# Designing a minibinder for RNA 2',3'-cyclic phosphodiesterase

Our target was RNA 2',3'-cyclic phosphodiesterase from Gammaproteobacteria.

Target sequence: MELARFFLAIAPDELLRGQLASLCATLKPRFATEPWRWVASENYHLTLAFIGTVRRSDIARTAPRLALVMAGLEHFGYRLTRLGCFPDTRRPRAIAALPERQAALESWQVPLVAALEAGGIAVERRAFRAHLTLARWRGRQAPARPLEETIALQGVANAIVMYESRDGRYLPQFTLAAGRGANHAR

Starting binder: SELDKAYRWLKENGVKVDKSSIESLKESFLAGDVPMEEFQKIFDQMTPKQRNRFLRLFLKAVAS

Backbone model:
Amino acid sequence: MELARFFLAIAPDELLRGQLASLCATLKPRFATEPWRWVASENYHLTLAFIGTVRRSDIARTAPRLALVMAGLEHFGYRLTRLGCFPDTRRPRAIAALPERQAALESWQVPLVAALEAGGIAVERRAFRAHLTLARWRGRQAPARPLEETIALQGVANAIVMYESRDGRYLPQFTLAAGRGANHAR
Amino acid sequence: SELDKAYRWLKENGVKVDKSSIESLKESFLAGDVPMEEFQKIFDQMTPKQRNRFLRLFLKAVAS
Repeated sequence: MELARFFLAIAPDELLRGQLASLCATLKPRFATEPWRWVASENYHLTLAFIGTVRRSDIARTAPRLALVMAGLEHFGYRLTRLGCFPDTRRPRAIAALPERQAALESWQVPLVAALEAGGIAVERRAFRAHLTLARWRGRQAPARPLEETIALQGVANAIVMYESRDGRYLPQFTLAAGRGANHAR
Repeated sequence: SELDKAYRWLKENGVKVDKSSIESLKESFLAGDVPMEEFQKIFDQMTPKQRNRFLRLFLKAVAS
């Protein structure tokens, strides 16, 4: 199995994962008449870089370079404050939880993408718009109703995961922890 | 060069490192053999903001 599909992401911690799963349980009845495919809670993630189809050996070789970047990065807390359609309500591809601000996520995303590209891994070029997908649209026509609601959930970014995407499942290949900066004890 | 800029920035910010060491780190990074201990010695002299800035400068130098 030489080629596979990969992406780099932050996974929610177990508390946030459970809270998102509970939120989805309250949402599903409201959308039961529309063809939404709800994401299993073990697949929740905030994508930092979409790589696509490459060789597994090429992905394995990214780990030392990504580890360098992660050693220089600091943990941060993030808030998911909106629930809405992504990319927008006119042509939604997803229902997503959206971060309050993405500047801290960009402080990770930018150097991680640079390290991937410096190591010869092409990253799909698109504007970084941080979101956590809860459901994907399967319909041929636009859904009838926009979704936009306020939520108040919190997570901590302390590691990245390289995922393989296969048959609707996300398989972690490696996990790299962030450094702790000046507040590291030992 | 972009590597010269990264080295100059390190010196201006009080980071103790030889220019030849930075050149060696670039070559090792390009070869995929990242000497984490050497990078950690550099990072330990920096604040989190400085580490982020250095990473950007270093990665730009690697890409150039």

All structures and binding outcomes here are predictions, and experiments might show otherwise.

## 1. V34I

V34I likely made the binder tighter than the starting design. In a binder loop, Val34 lay against the target's Pro64, Arg65 and Leu68, and isoleucine kept those same partners. Its extra carbon presumably filled the space a little more fully. This variant became the running best.

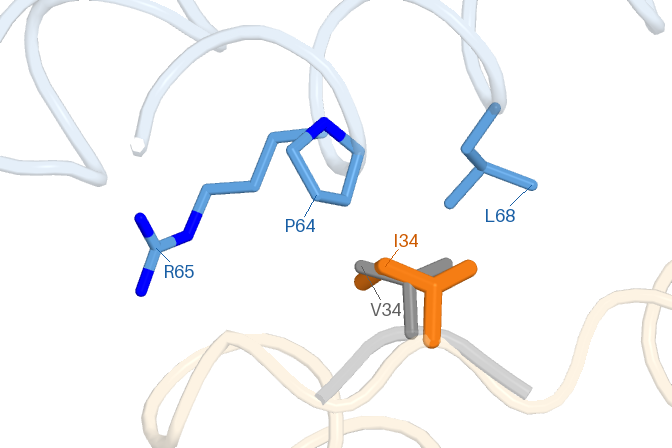
V34I beside target Pro64, Arg65 and Leu68, with the old side chain gray, the new one orange and target residues blue. Dashes in these pictures mark polar contacts in a single prediction; a bond that most other predictions lack is treated as absent in the text.

## 2. F39H

Given F39H, the binder was predicted to bind far worse. Phe39, in binder helix 3, had rested on target Leu68, whereas histidine found no lasting partner. Other contacts shifted too, and binder Asn52 lost its hydrogen bond to the target's Ser107 backbone. A smaller, more polar ring probably made a poor neighbour for leucine. We kept Phe39.

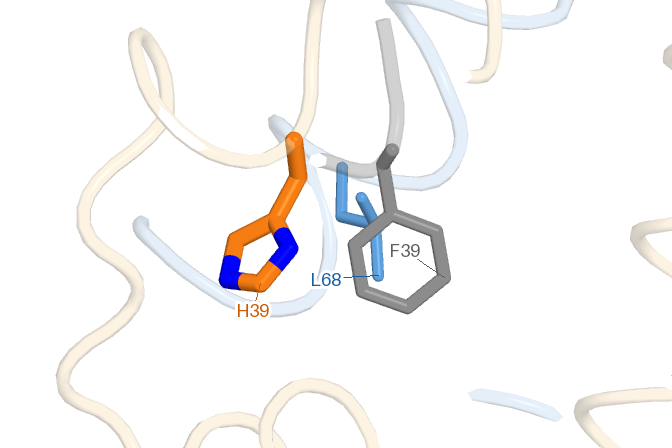
F39H beside target Leu68.

## 3. F29L

Once the binder acquired F29L, the complex was expected to be far less stable. Phe29, in binder helix 2, had covered target Arg65 and Leu68 while its backbone hydrogen-bonded to Arg65. The leucine variant could not be placed reliably, so we can only infer that the broad aromatic ring mattered. Phe29 stayed.

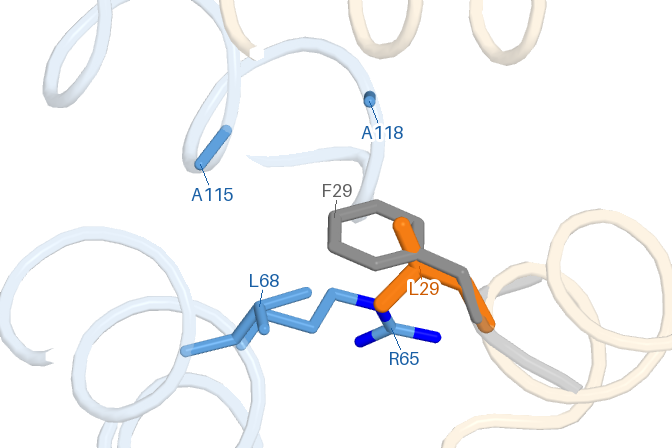
F29L laid onto the earlier design's pose, with target Arg65, Leu68, Ala115 and Ala118.

## 4. N52I

The computed outcome for N52I, against the running best, was a gain. Here binder helix 4 traded its hydrogen bond to the target's Ser107 backbone for nonpolar contact with target Leu73. Binder Leu55 let go of that leucine, while binder Phe29 reached target Ala118.

Why might losing a hydrogen bond pay? Polar groups must shed water to pair up, so burying a hydrophobic side chain can be the better bargain. We carried Ile52 forward alongside Ile34.

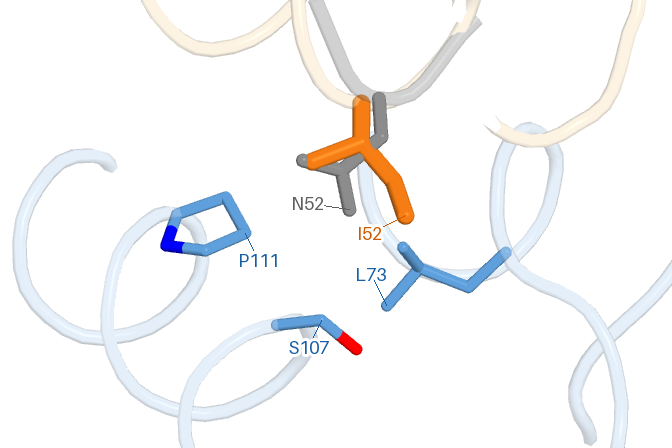
N52I with target Leu73, Ser107 and Pro111.

## 5. F43M

With F43M, predicted affinity fell sharply. From binder helix 3, Phe43 had spanned target Leu68, Ala71 and Gly72; with methionine, no trustworthy binding arrangement emerged. Alanine and glycine leave a shallow patch on a helix, which a flat ring may cover better than a flexible chain. The running best stood.

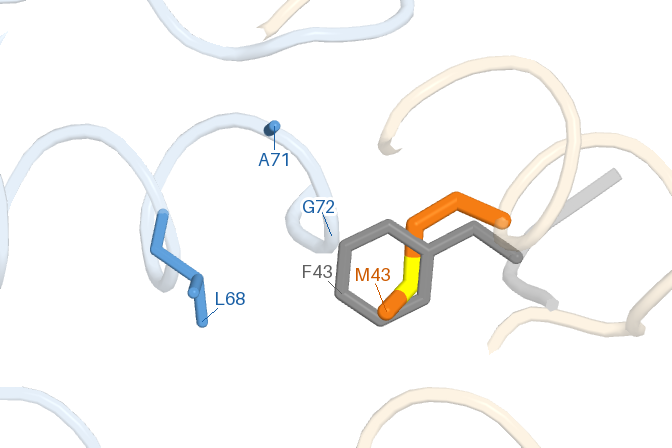
F43M with target Leu68, Ala71 and Gly72.

## 6. I52S

I52S likely made the binder much looser than the running best. Binder Ile52 had leaned on target Leu73, but serine only grazed target Gly72. Binder Leu55 returned to Leu73 without rescuing the result. Isoleucine had now outperformed both asparagine and serine, suggesting that this position rewarded nonpolar bulk, and we retained it.

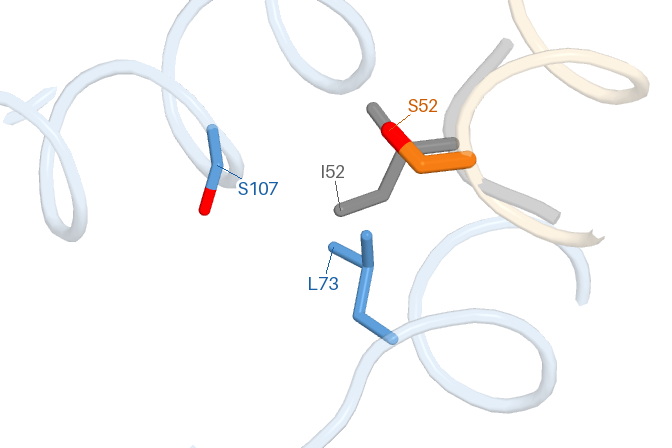
I52S with target Leu73 and Ser107.

## 7. M36I

Given M36I, the binder was expected to hold the target far less well. Met36, in binder helix 3, had touched target Ala67 and Leu68, while isoleucine reached only Leu68. Both side chains are hydrophobic, so shape is the likelier explanation: isoleucine branches near the backbone and lacks methionine's reach. Met36 remained.

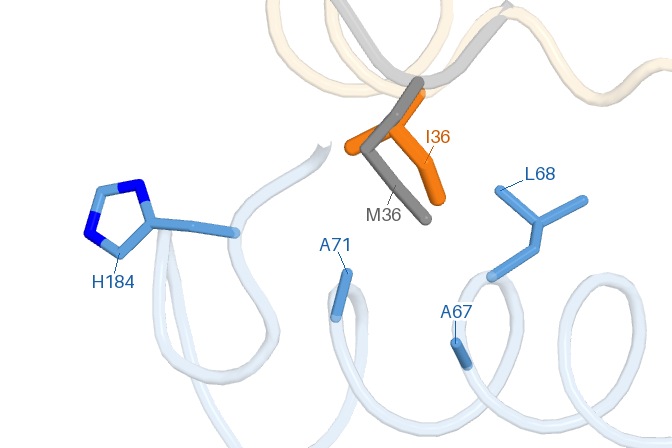
M36I with target Ala67, Leu68, Ala71 and His184.

## 8. M46L/R56L

When the binder acquired M46L/R56L, the modelled complex became more stable. Position 46, in a binder loop, had no persistent target contact before or after. In binder helix 4, Arg56 had touched target Val110, and leucine covered both Val110 and Pro111. Binder Leu59 gave up Pro111, and binder Val62 gained target Ala118.

Leucine plausibly suited that nonpolar patch better than charged arginine, but neither replacement was tried alone, so we cannot divide the credit. Both entered the running best.

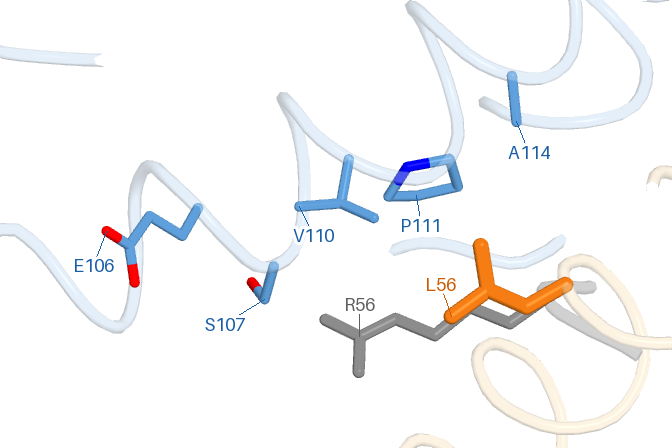
R56L with target residues including Val110, Pro111 and Ala114.

## 9. F43R

For F43R, the predicted outcome against the running best was a loss. The binder's new arginine hydrogen-bonded to the backbone of target Ala71 and still met Gly72, but no longer covered Leu68. Among other shifts, binder Phe29 lost target Leu68 and Ala118. The hydrogen bond and arginine's flat end may have softened the damage compared with methionine, yet phenylalanine kept its place.

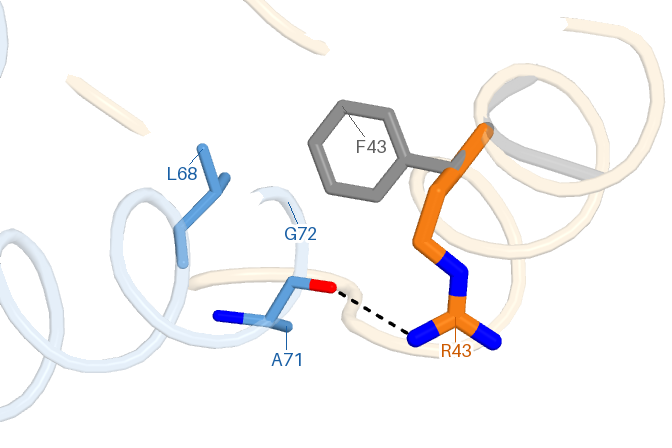
F43R with target Leu68, Ala71 and Gly72.

## 10. G32R

With G32R, computed affinity dropped. Gly32, in a binder loop, had only brushed target Pro64 and Arg65. Arginine reached target Arg61, bringing positive charges together, and contacts elsewhere disappeared, including binder Met36 with target Ala67. Repulsion is a reasonable suspect, as is the loss of glycine's backbone freedom. We left this replacement behind.

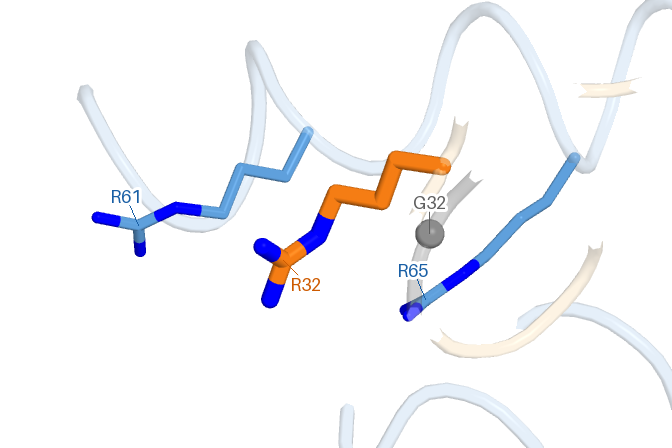
G32R with target Arg61 and Arg65.

## 11. R51K

R51K likely left the binder neither tighter nor looser than the running best. In binder helix 4, lysine preserved arginine's contact with target Gly72 and added a salt bridge to target Glu74. Notice that an extra interaction need not help; water may have competed well for both charges. The running best kept Arg51.

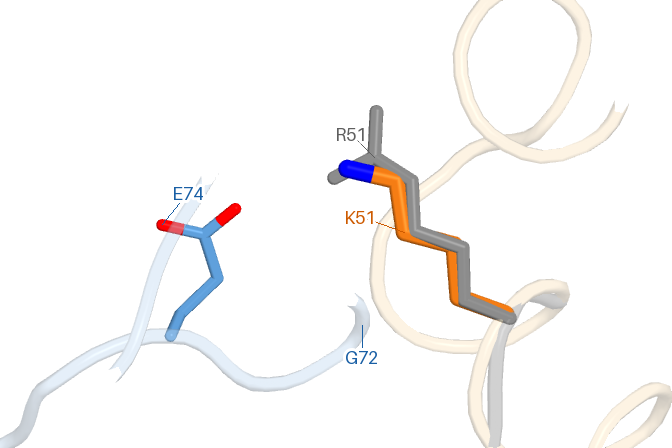
R51K with target Gly72 and Glu74.

## 12. L55R

Given L55R, the binder was predicted to bind much more weakly. Leu55, in binder helix 4, had sat against target Val69. The variant's position on the target was too uncertain to read contacts from, but putting a charge against a nonpolar surface would plausibly be costly. We discarded it.

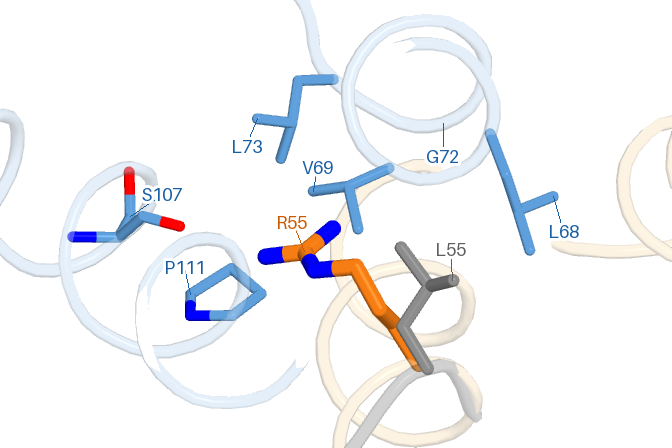
L55R laid onto the earlier design's pose, with target residues including Leu68, Val69, Gly72 and Leu73.

## 13. F43L/P48L

Once the binder took on F43L/P48L, the modelled complex was far less stable. Binder Leu43 retained target Ala71 but lost Leu68 and Gly72. In binder helix 4, Leu48 kept proline's contact with target Glu74 and added Leu73. New contacts also appeared elsewhere, including a salt bridge from binder Arg51 to Glu74.

Losing the ring would fit the earlier results at position 43, although the proline replacement could also have contributed. Neither was kept.

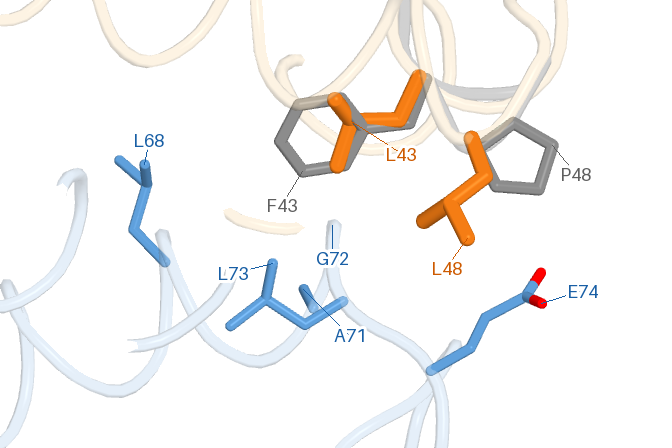
F43L/P48L with target Leu68, Ala71, Gly72, Leu73 and Glu74.

## 14. V62I

The computed result for V62I, relative to the running best, was a large loss. Val62, near the end of binder helix 4, had fitted against target Ala118; isoleucine merely skimmed target Arg65. The backbones of binder Phe29 and Leu30 lost their hydrogen bonds to Arg65, and gains elsewhere did not compensate. The same added carbon that helped at position 34 may have crowded this corner. Val62 stayed.

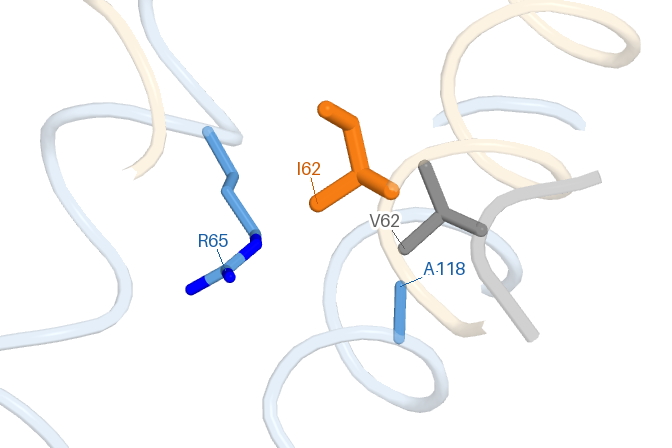
V62I with target Arg65 and Ala118.

## 15. M36S/R51L

With M36S/R51L, predicted affinity fell steeply. Binder Met36 had contacted target Ala67 and Leu68, and binder Arg51 had met target Gly72, but the variant gave no dependable structure of the complex. Serine's short reach would echo the M36I result, though we cannot separate that from removing the charge at position 51. We adopted neither replacement.

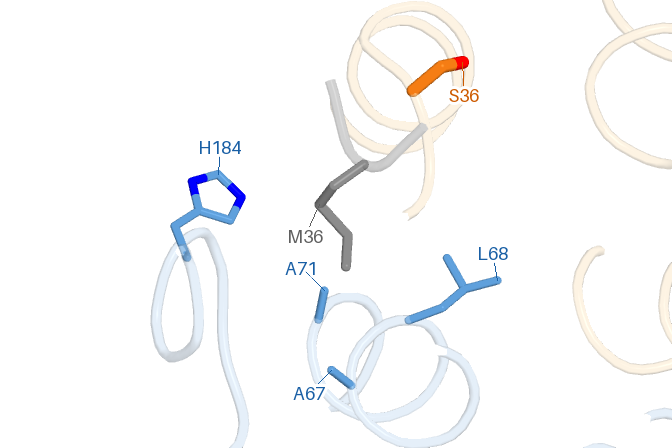
M36S laid onto the earlier design's pose, with target Ala67, Leu68, Ala71 and His184.

## 16. L55M

L55M likely made the binder looser than the running best. Methionine met target Val69 just as binder Leu55 had, so the contacts did not explain the loss. Perhaps leucine's compact, branched shape fitted better than a long chain, whether methionine or arginine. We kept Leu55.

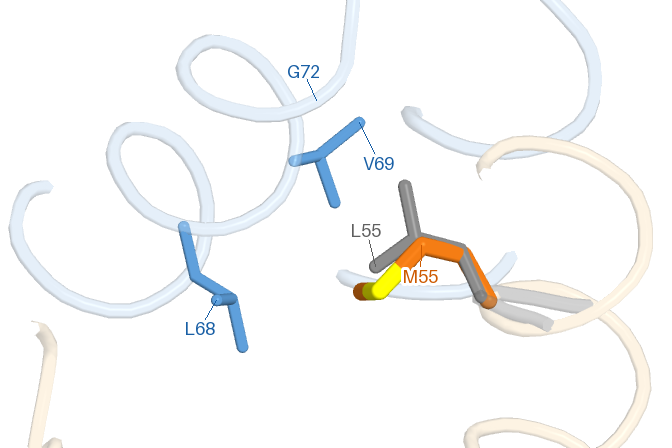
L55M with target Leu68, Val69 and Gly72.

## What this target wants from a binder

The best design overall carried V34I/M46L/N52I/R56L. It was predicted to bind far better than the start, with a confidently modelled interface.

Final binder: SELDKAYRWLKENGVKVDKSSIESLKESFLAGDIPMEEFQKIFDQLTPKQRIRFLLLFLKAVAS

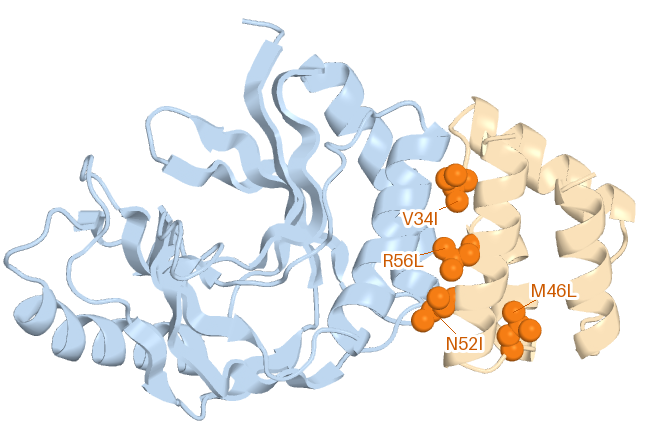
The final complex, with the target pale blue, the binder pale orange and the side chains of V34I/M46L/N52I/R56L as orange spheres.

So what did the predictions favor? First, they favored closely fitted nonpolar cover around target Leu68: phenylalanines at binder positions 29, 39 and 43, isoleucine at 34 and the long methionine at 36. Beside that cluster, the backbones of binder Phe29 and Leu30 hydrogen-bonded to target Arg65.

Second, they favored an aliphatic face on binder helix 4, with Ile52 on target Leu73, Leu55 on target Val69 and the smaller Val62 on target Ala118. Binder Leu56 covered target Val110 and Pro111, though its benefit was seen only together with binder Leu46. Binder Leu59 lay on target Ala114 and Ala115, and binder Asp44 formed a salt bridge with target Arg180, but neither position was varied.

Finally, the predictions argued against removing the binder's interface rings, shortening residue 36, enlarging residue 62, making 52 or 55 polar, or placing a positive charge beside target Arg61. A new hydrogen bond or salt bridge was no guarantee of improvement, and even among hydrophobic side chains, the shape had to suit the site.